# Mutating a minibinder against a DUF2124 family protein

The target was a DUF2124 family protein from Candidatus Methanomethylicales.

Target sequence: METMVEKGLVGLSRCFRTAVVKSNRSGRLLFVGTPYTCLPFAEFLTYSIRDLPLRPHFSPNGETDKIVELVDRKGYGYALGESFVGESFSIVVLLGGLAMPKSQVDPSDLKRKLSSVSALDCVIGVCFQGVMDKPEWRDTFKFKYFINAEISKVSLFEF

Starting binder: DEDIFEEEKKVVEKYLSDPEGRESIKSYAKKGGHMPFEGKIAFIFVMEYIMPDLYQLDEEQALEALADFLDSPDLRKIFR

Backbone model:
């Protein structure tokens, strides 16, 4: 059900923050995305939830041996900090870069990898231009929230 | 509120008008690292508003196209 319609990158921040607040989770949050095109996006989104009891992390392509915590760095906002080895991510955020047409990330394989570090009972999808709004992603991951951002419209869907 | 998108466009235009701003994004596209918050905004804005077709490319190709755009005269067209 579409529950928010917003505009611009501010609207994207509002939708993401709303989803994370409504999830009512604490502990660790894991962004999953492509190493370079998605990382600035994860860093941007982290700012919108900086006051919540969640420690943000980033995994390039879902590789659980390459998880890095995002930390607030003077002059840069959030950026890659220290490597993290562990589990119990209470929120997993899948970024749309994973679903780019030329991406080699298979949703089923990704779910298998992420199951080692998360129960996957709060998965948030965040994509631009509907790139992740596809059956293979929706059927593999039961998105609790899904955010689609287009130039003039940002929508939050709740499930 | 009413002009949130236009305010975002101004922030991006200011950042990209500065050679250091463009260089920070190009450096990130080539070798990763850090960008200031405004640089992240500009990066995302270009990917989403200016060059949405980058999503049809693999990551390396997308980053090369982004860097080429930042060196091109076409940059001025999005703001004038």
């Amino acid at each position: 059900m579409e529950t928010m319609v917003e505009k611009g990158l501010v609207g994207l921040s509002r939708c993401f923050r709303t989803a994370v607040v409504k999830s009512n989770r604490s502990g660790r949050l894991l962004f999953v995305g492509t190493p370079y095109t998605c990382l600035p996006f994860a860093e941007f989104l982290t700012y919108s939830i900086r006051d919540l009891p969640l420690r943000p992390h980033f995994s390039p392509n879902g590789e659980t041996d390459k998880i890095v915590e995002l930390v607030d760095r003077k002059g840069y906002g959030y950026a890659l900090g220290e490597s993290f080895v562990g589990e119990s991510f209470s929120i997993v955020v899948l970024l749309g870069g994973l679903a780019m047409p030329k991406s080699q990330v298979d949703p089923s394989d990704l779910k298998r990898k992420l199951s080692s570090v998360s129960a996957l009972d709060c998965v948030i999808g965040v994509c631009f231009q509907g790139v992740m709004d596809k059956p293979e992603w929706r059927d593999t991951f039961k998105f609790k929230y899904f955010i689609n951002a287009e130039i003039s419209k940002v929508s939050l869907f709740e499930f | 509120d009413e002009d949130i998108f236009e305010e975002e466009k101004k922030v991006v235009e200011k950042y990209l008008s500065d050679p250091e701003g463009r260089e920070s994004i190009k450096s990130y596209a080539k070798k990763g690292g850090h960008m200031p918050f405004e640089g992240k905004i500009a990066f995302i804005f270009v990917m989403e508003y200016i060059m949405p077709d980058l999503y049809q490319l693999d990551e390396e190709q997308a980053l090369e196209a982004l860097a080429d755009f930042l060196d091109s005269p076409d940059l001025r067209k999005i703001f004038r």

All structures and effects on binding described here came from computation, not from experiment.

## 1. Y28F

Y28F, in the binder's second helix, was predicted to be damaging. The tyrosine had rested against target Y36 and P40 and hydrogen-bonded to the Y36 backbone. Phenylalanine kept the packing but had no hydroxyl for the bond, which probably explains the cost.

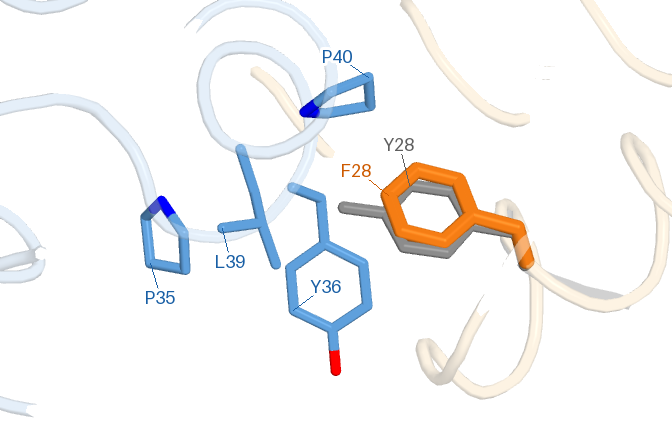
Y28F beside target P35, Y36, L39 and P40, with the old side chain gray, the new one orange and target residues blue. Dashes in these pictures mark polar contacts in a single prediction; the text counts only contacts that most of the models share.

## 2. H34M+K40N

The calculation disfavored H34M+K40N. In helix 3, binder K40 had formed a salt bridge with target E43 and hydrogen bonds to the backbone of target Y76 and Y78. The shorter, neutral asparagine hydrogen-bonded only to E43. In the preceding loop, M34 kept the histidine's contacts with target R73 and Y76 and added A79. Losing the lysine's reach and charge was a plausible cause, but the mutations were not separated.

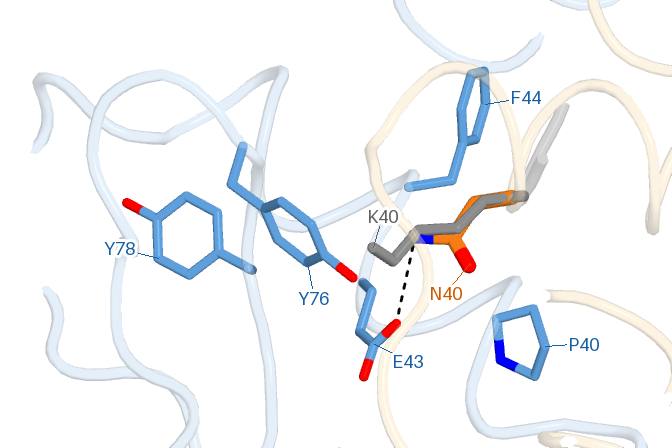
K40N with target P40, E43, F44, Y76 and Y78.

## 3. I4A

I4A, in helix 1, was predicted to be tolerated, without enough benefit to be kept. Alanine gave up the isoleucine's contact with target V10, suggesting that this contact was dispensable or offset by small gains elsewhere.

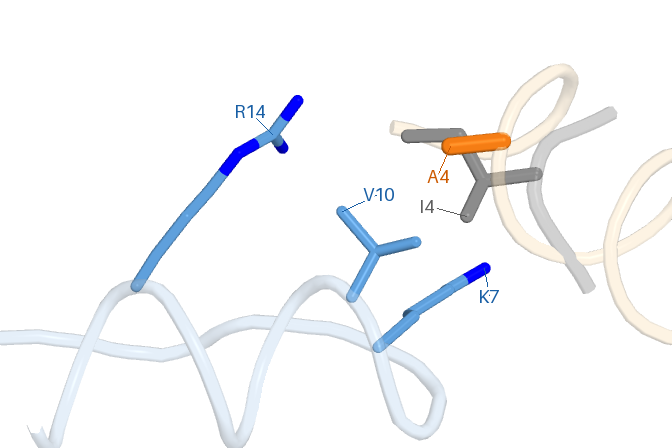
I4A near target K7, V10 and R14.

## 4. Y28L

With Y28L, the modelled interface deteriorated. Leucine still reached target P40, but lost both the packing and the backbone hydrogen bond at target Y36. As with phenylalanine, hydrophobic bulk alone seemed unable to replace the tyrosine.

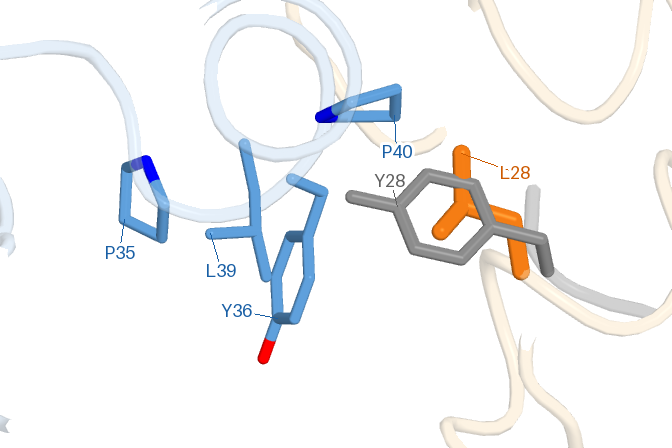
Y28L beside target P35, Y36, L39 and P40.

## 5. E8T+I44W

E8T+I44W was computed to be highly unfavorable. In helix 1, binder E8 had hydrogen-bonded to the backbone of target L9 and V10, while I44 in helix 3 had nestled among target L9, F41 and F44. The variant could not be placed reliably on the target, leaving its contacts unknown. Threonine may have been too short, tryptophan too large, or both.

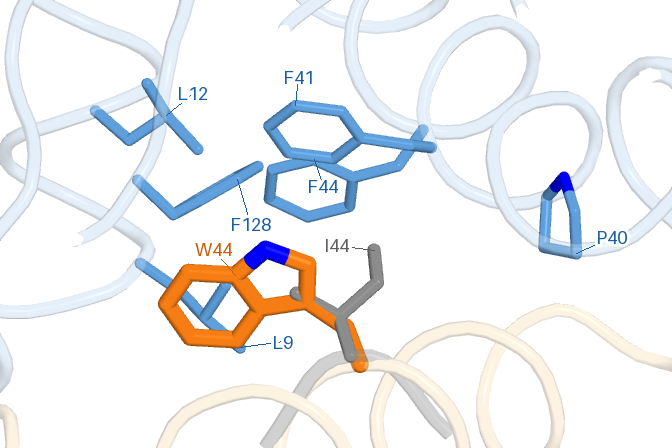
I44W with target L9, F41, F44 and F128.

## 6. P52E

P52E was predicted to be advantageous, and this variant became the reference. Both residues only grazed target Q129, so direct contact did not explain the gain. Proline lacks the backbone NH that helices use for hydrogen bonding, and replacing it may have let helix 3 settle better. Nearby, the backbone of binder E48 gained a hydrogen bond to target Q129.

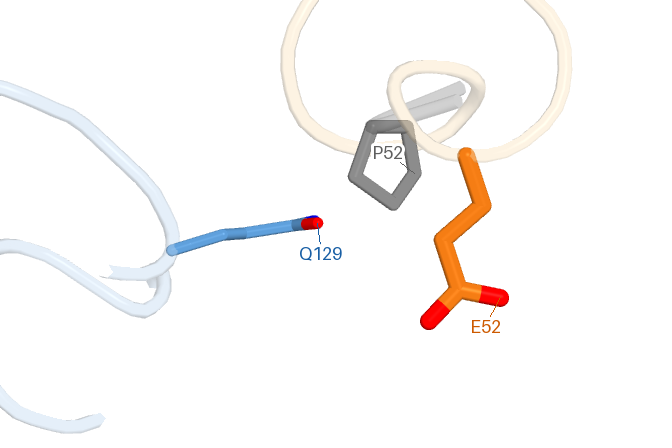
P52E near target Q129, with the old binder superimposed on the new pose.

## 7. A62F

A62F, in helix 4, was expected to hurt binding. Alanine had made no lasting target contact, and the much larger ring merely brushed target T37. Binder M51 and Y55 lost their interactions with target Q129, hinting that the added bulk disturbed helix 3.

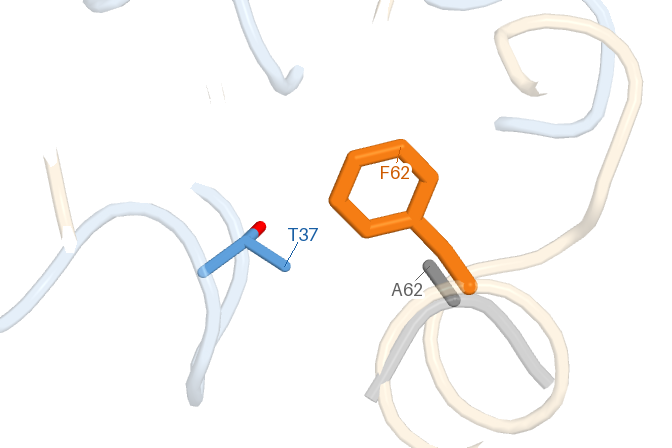
A62F next to target T37.

## 8. F43M

F43M, in helix 3, was disfavored by the calculation. Phenylalanine had covered target T37 and P40, whereas flexible methionine touched only P40. Binder Y28 also lost its hold on target Y36 and bonded to target E43 instead, so the ring may have helped position its neighbors.

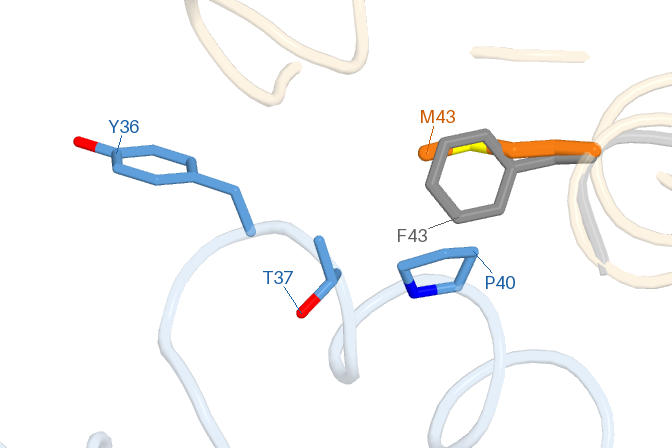
F43M with target Y36, T37 and P40.

## 9. L63Y

The modelled interface deteriorated sharply with L63Y. This helix 4 leucine had lain against target Y36 and T37, but tyrosine found no stable contact. Binder Y28 again left target Y36, and binder M35 lost target P40. The larger, rigid side chain probably did not fit the leucine's space.

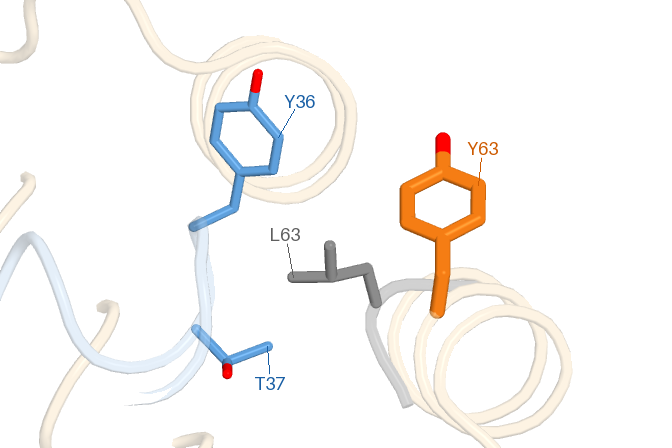
L63Y beside target Y36 and T37.

## 10. F43W

F43W was computed to be unfavorable. Tryptophan stayed on target P40 and traded packing against target T37 for a hydrogen bond to its backbone, while binder E59 lost its own bond to that backbone. Together with F43M, this suggested a site fitted to the size and shape of phenylalanine.

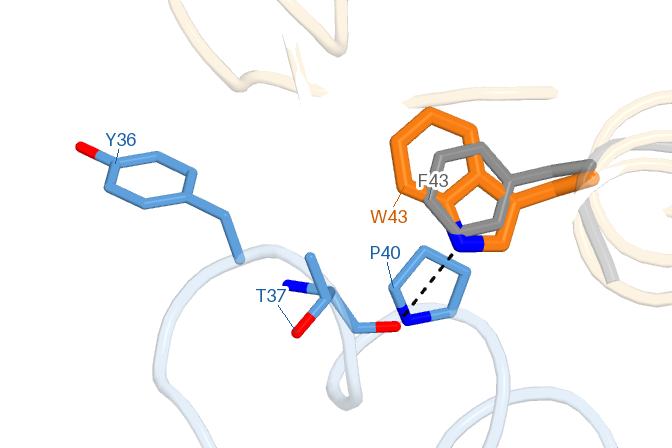
F43W with target Y36, T37 and P40.

## 11. E48D

E48D, in helix 3, was neutral in the calculation, and the reference kept glutamate. Aspartate preserved the packing against target F128 and I151 and the hydrogen bonds to target Q129. A shorter acid apparently could do the same job.

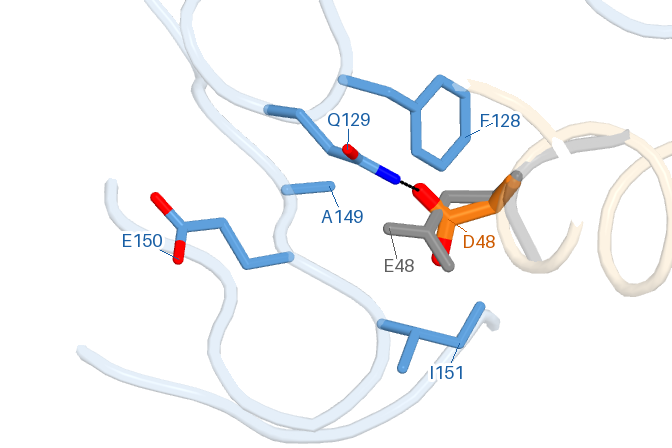
E48D among target F128, Q129, E150 and I151.

## 12. F45W+R80N

The modelled interface improved with F45W+R80N, and both mutations joined P52E in the reference. In helix 3, F45 had only skimmed target L9, whereas the broader tryptophan packed against both L9 and I151. Neither residue at the binder's C-terminal position 80 engaged the target. Better coverage of a hydrophobic patch was the likelier explanation, although neither mutation was tested alone.

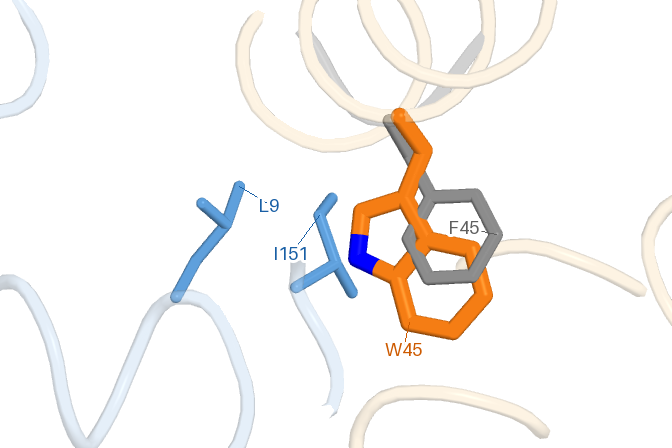
F45W beside target L9 and I151.

## 13. I41L+E48I

I41L+E48I was predicted to be damaging. In helix 3, L41 kept the isoleucine's contacts with target L9 and F44. Binder I48 still touched target F128 and I151, but lost contact with E150 and the hydrogen bonds to Q129. Since aspartate had preserved those bonds and been tolerated, lost polarity was a reasonable suspect, though I41L could have contributed.

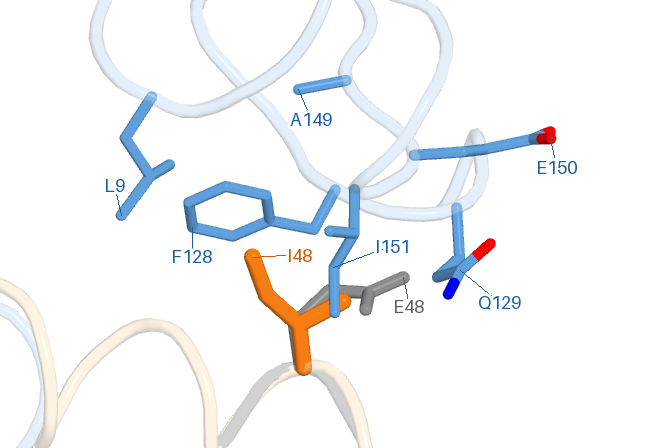
E48I among target F128, Q129, E150 and I151.

## 14. Y49S

Y49S was expected neither to help nor to hurt, and was not carried forward. This helix 3 tyrosine had no persistent target contact in the reference, and neither did serine, so there was apparently little to lose.

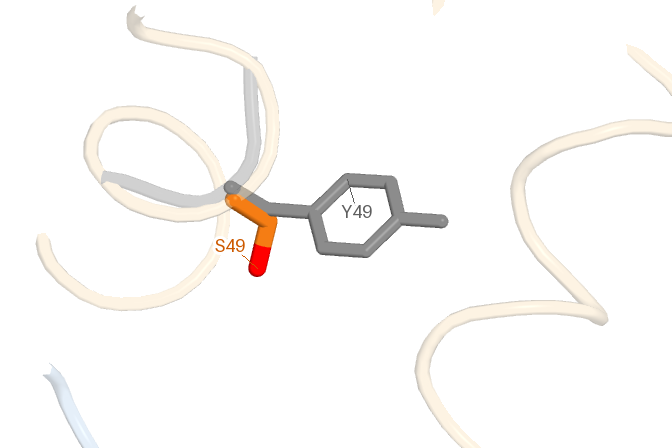
Y49S, with no target residue close enough to show.

## 15. I41L+A62F

The calculation strongly disfavored I41L+A62F. Binder L41 again retained target L9 and F44, while F62 pressed against target T37. That new contact came with familiar losses: binder Y28 let go of target Y36, and binder M35 of target P40. Crowding near T37 was a possible cause, but this pair alone could not establish it.

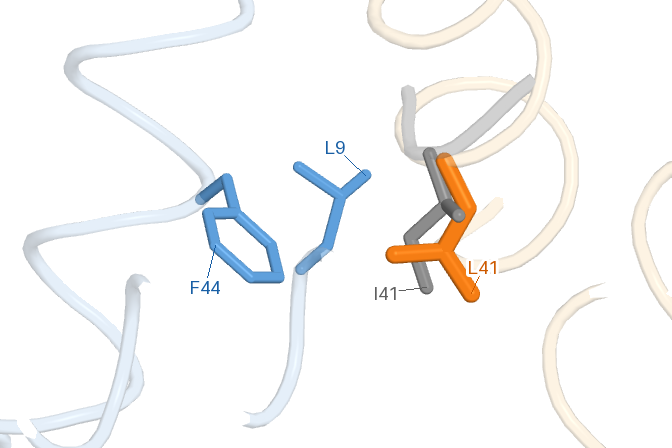
I41L with target L9 and F44.

## 16. A62F

A62F alone, now on the reference containing W45 and N80, was predicted to be severely damaging. The ring again met target T37, and binder Y28 again lost target Y36. A62F was therefore sufficient for a large penalty without I41L, probably because its bulk displaced more useful interactions.

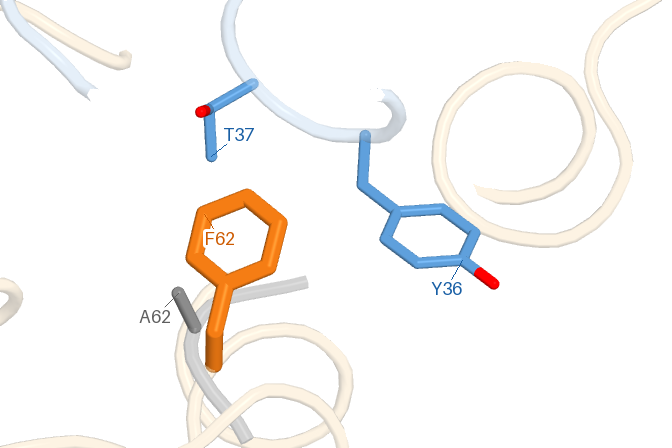
A62F beside target Y36 and T37.

## 17. E7K+D53K

E7K+D53K was predicted to be tolerated, leaving the reference unchanged. These mutations reversed charges in helices 1 and 3, but neither the acids nor the lysines made sustained target contact, which probably explained the indifference.

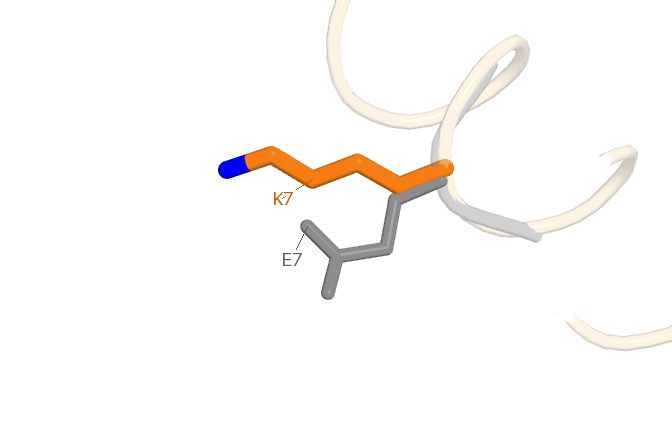
E7K, with no target residue near enough to draw.

## 18. D53K

D53K by itself made no appreciable computed difference and was not kept. Lysine, like aspartate, did not engage the target. This argued against the previous pair having concealed opposing effects.

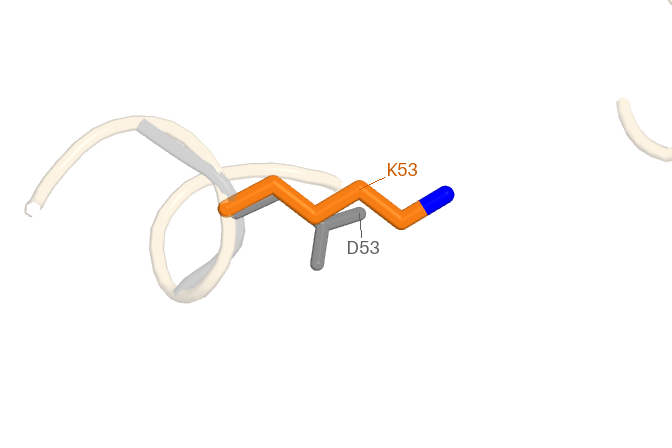
D53K, with no target residue in close range.

## What the predictions favor

The best design carried F45W+P52E+R80N, and its predicted binding was far better than that of the start, with a confidently modelled interface.

Final binder: DEDIFEEEKKVVEKYLSDPEGRESIKSYAKKGGHMPFEGKIAFIWVMEYIMEDLYQLDEEQALEALADFLDSPDLRKIFN

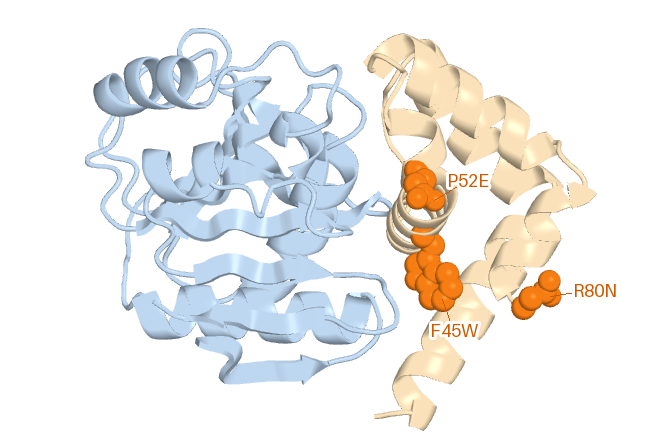
The final complex, with the target pale blue, the binder pale orange and the mutated side chains as orange spheres.

The predictions favor a close fit around target Y36, T37 and P40. On the binder, this means tyrosine at 28 for both ring and hydroxyl, phenylalanine at 43, leucine at 63 and a small residue at 62. Binder E59 adds hydrogen bonds here, although it was never varied. Every variant seen to lose the bond from binder Y28 to the target Y36 backbone was disfavored.

Along helix 3, the preferred design covers target L9, F41, F44 and I151 with hydrophobic I41, I44 and W45. Polar contacts flank them: either acid at binder 48 for target Q129, binder K40 for target E43, and binder E8 for the backbone of target L9 and V10. The evidence for positions 8, 40, 41, 44 and 45 is less direct, since it came from paired mutations. At 52, glutamate is favored over proline, while binder positions 4, 7, 49 and 53 tolerated the substitutions tried.

The calculations argue against removing the polar anchors or forcing larger aromatics into binder positions 43, 62, 63 and possibly 44. Extra bulk near target T37 was unfavorable even when it created a new contact.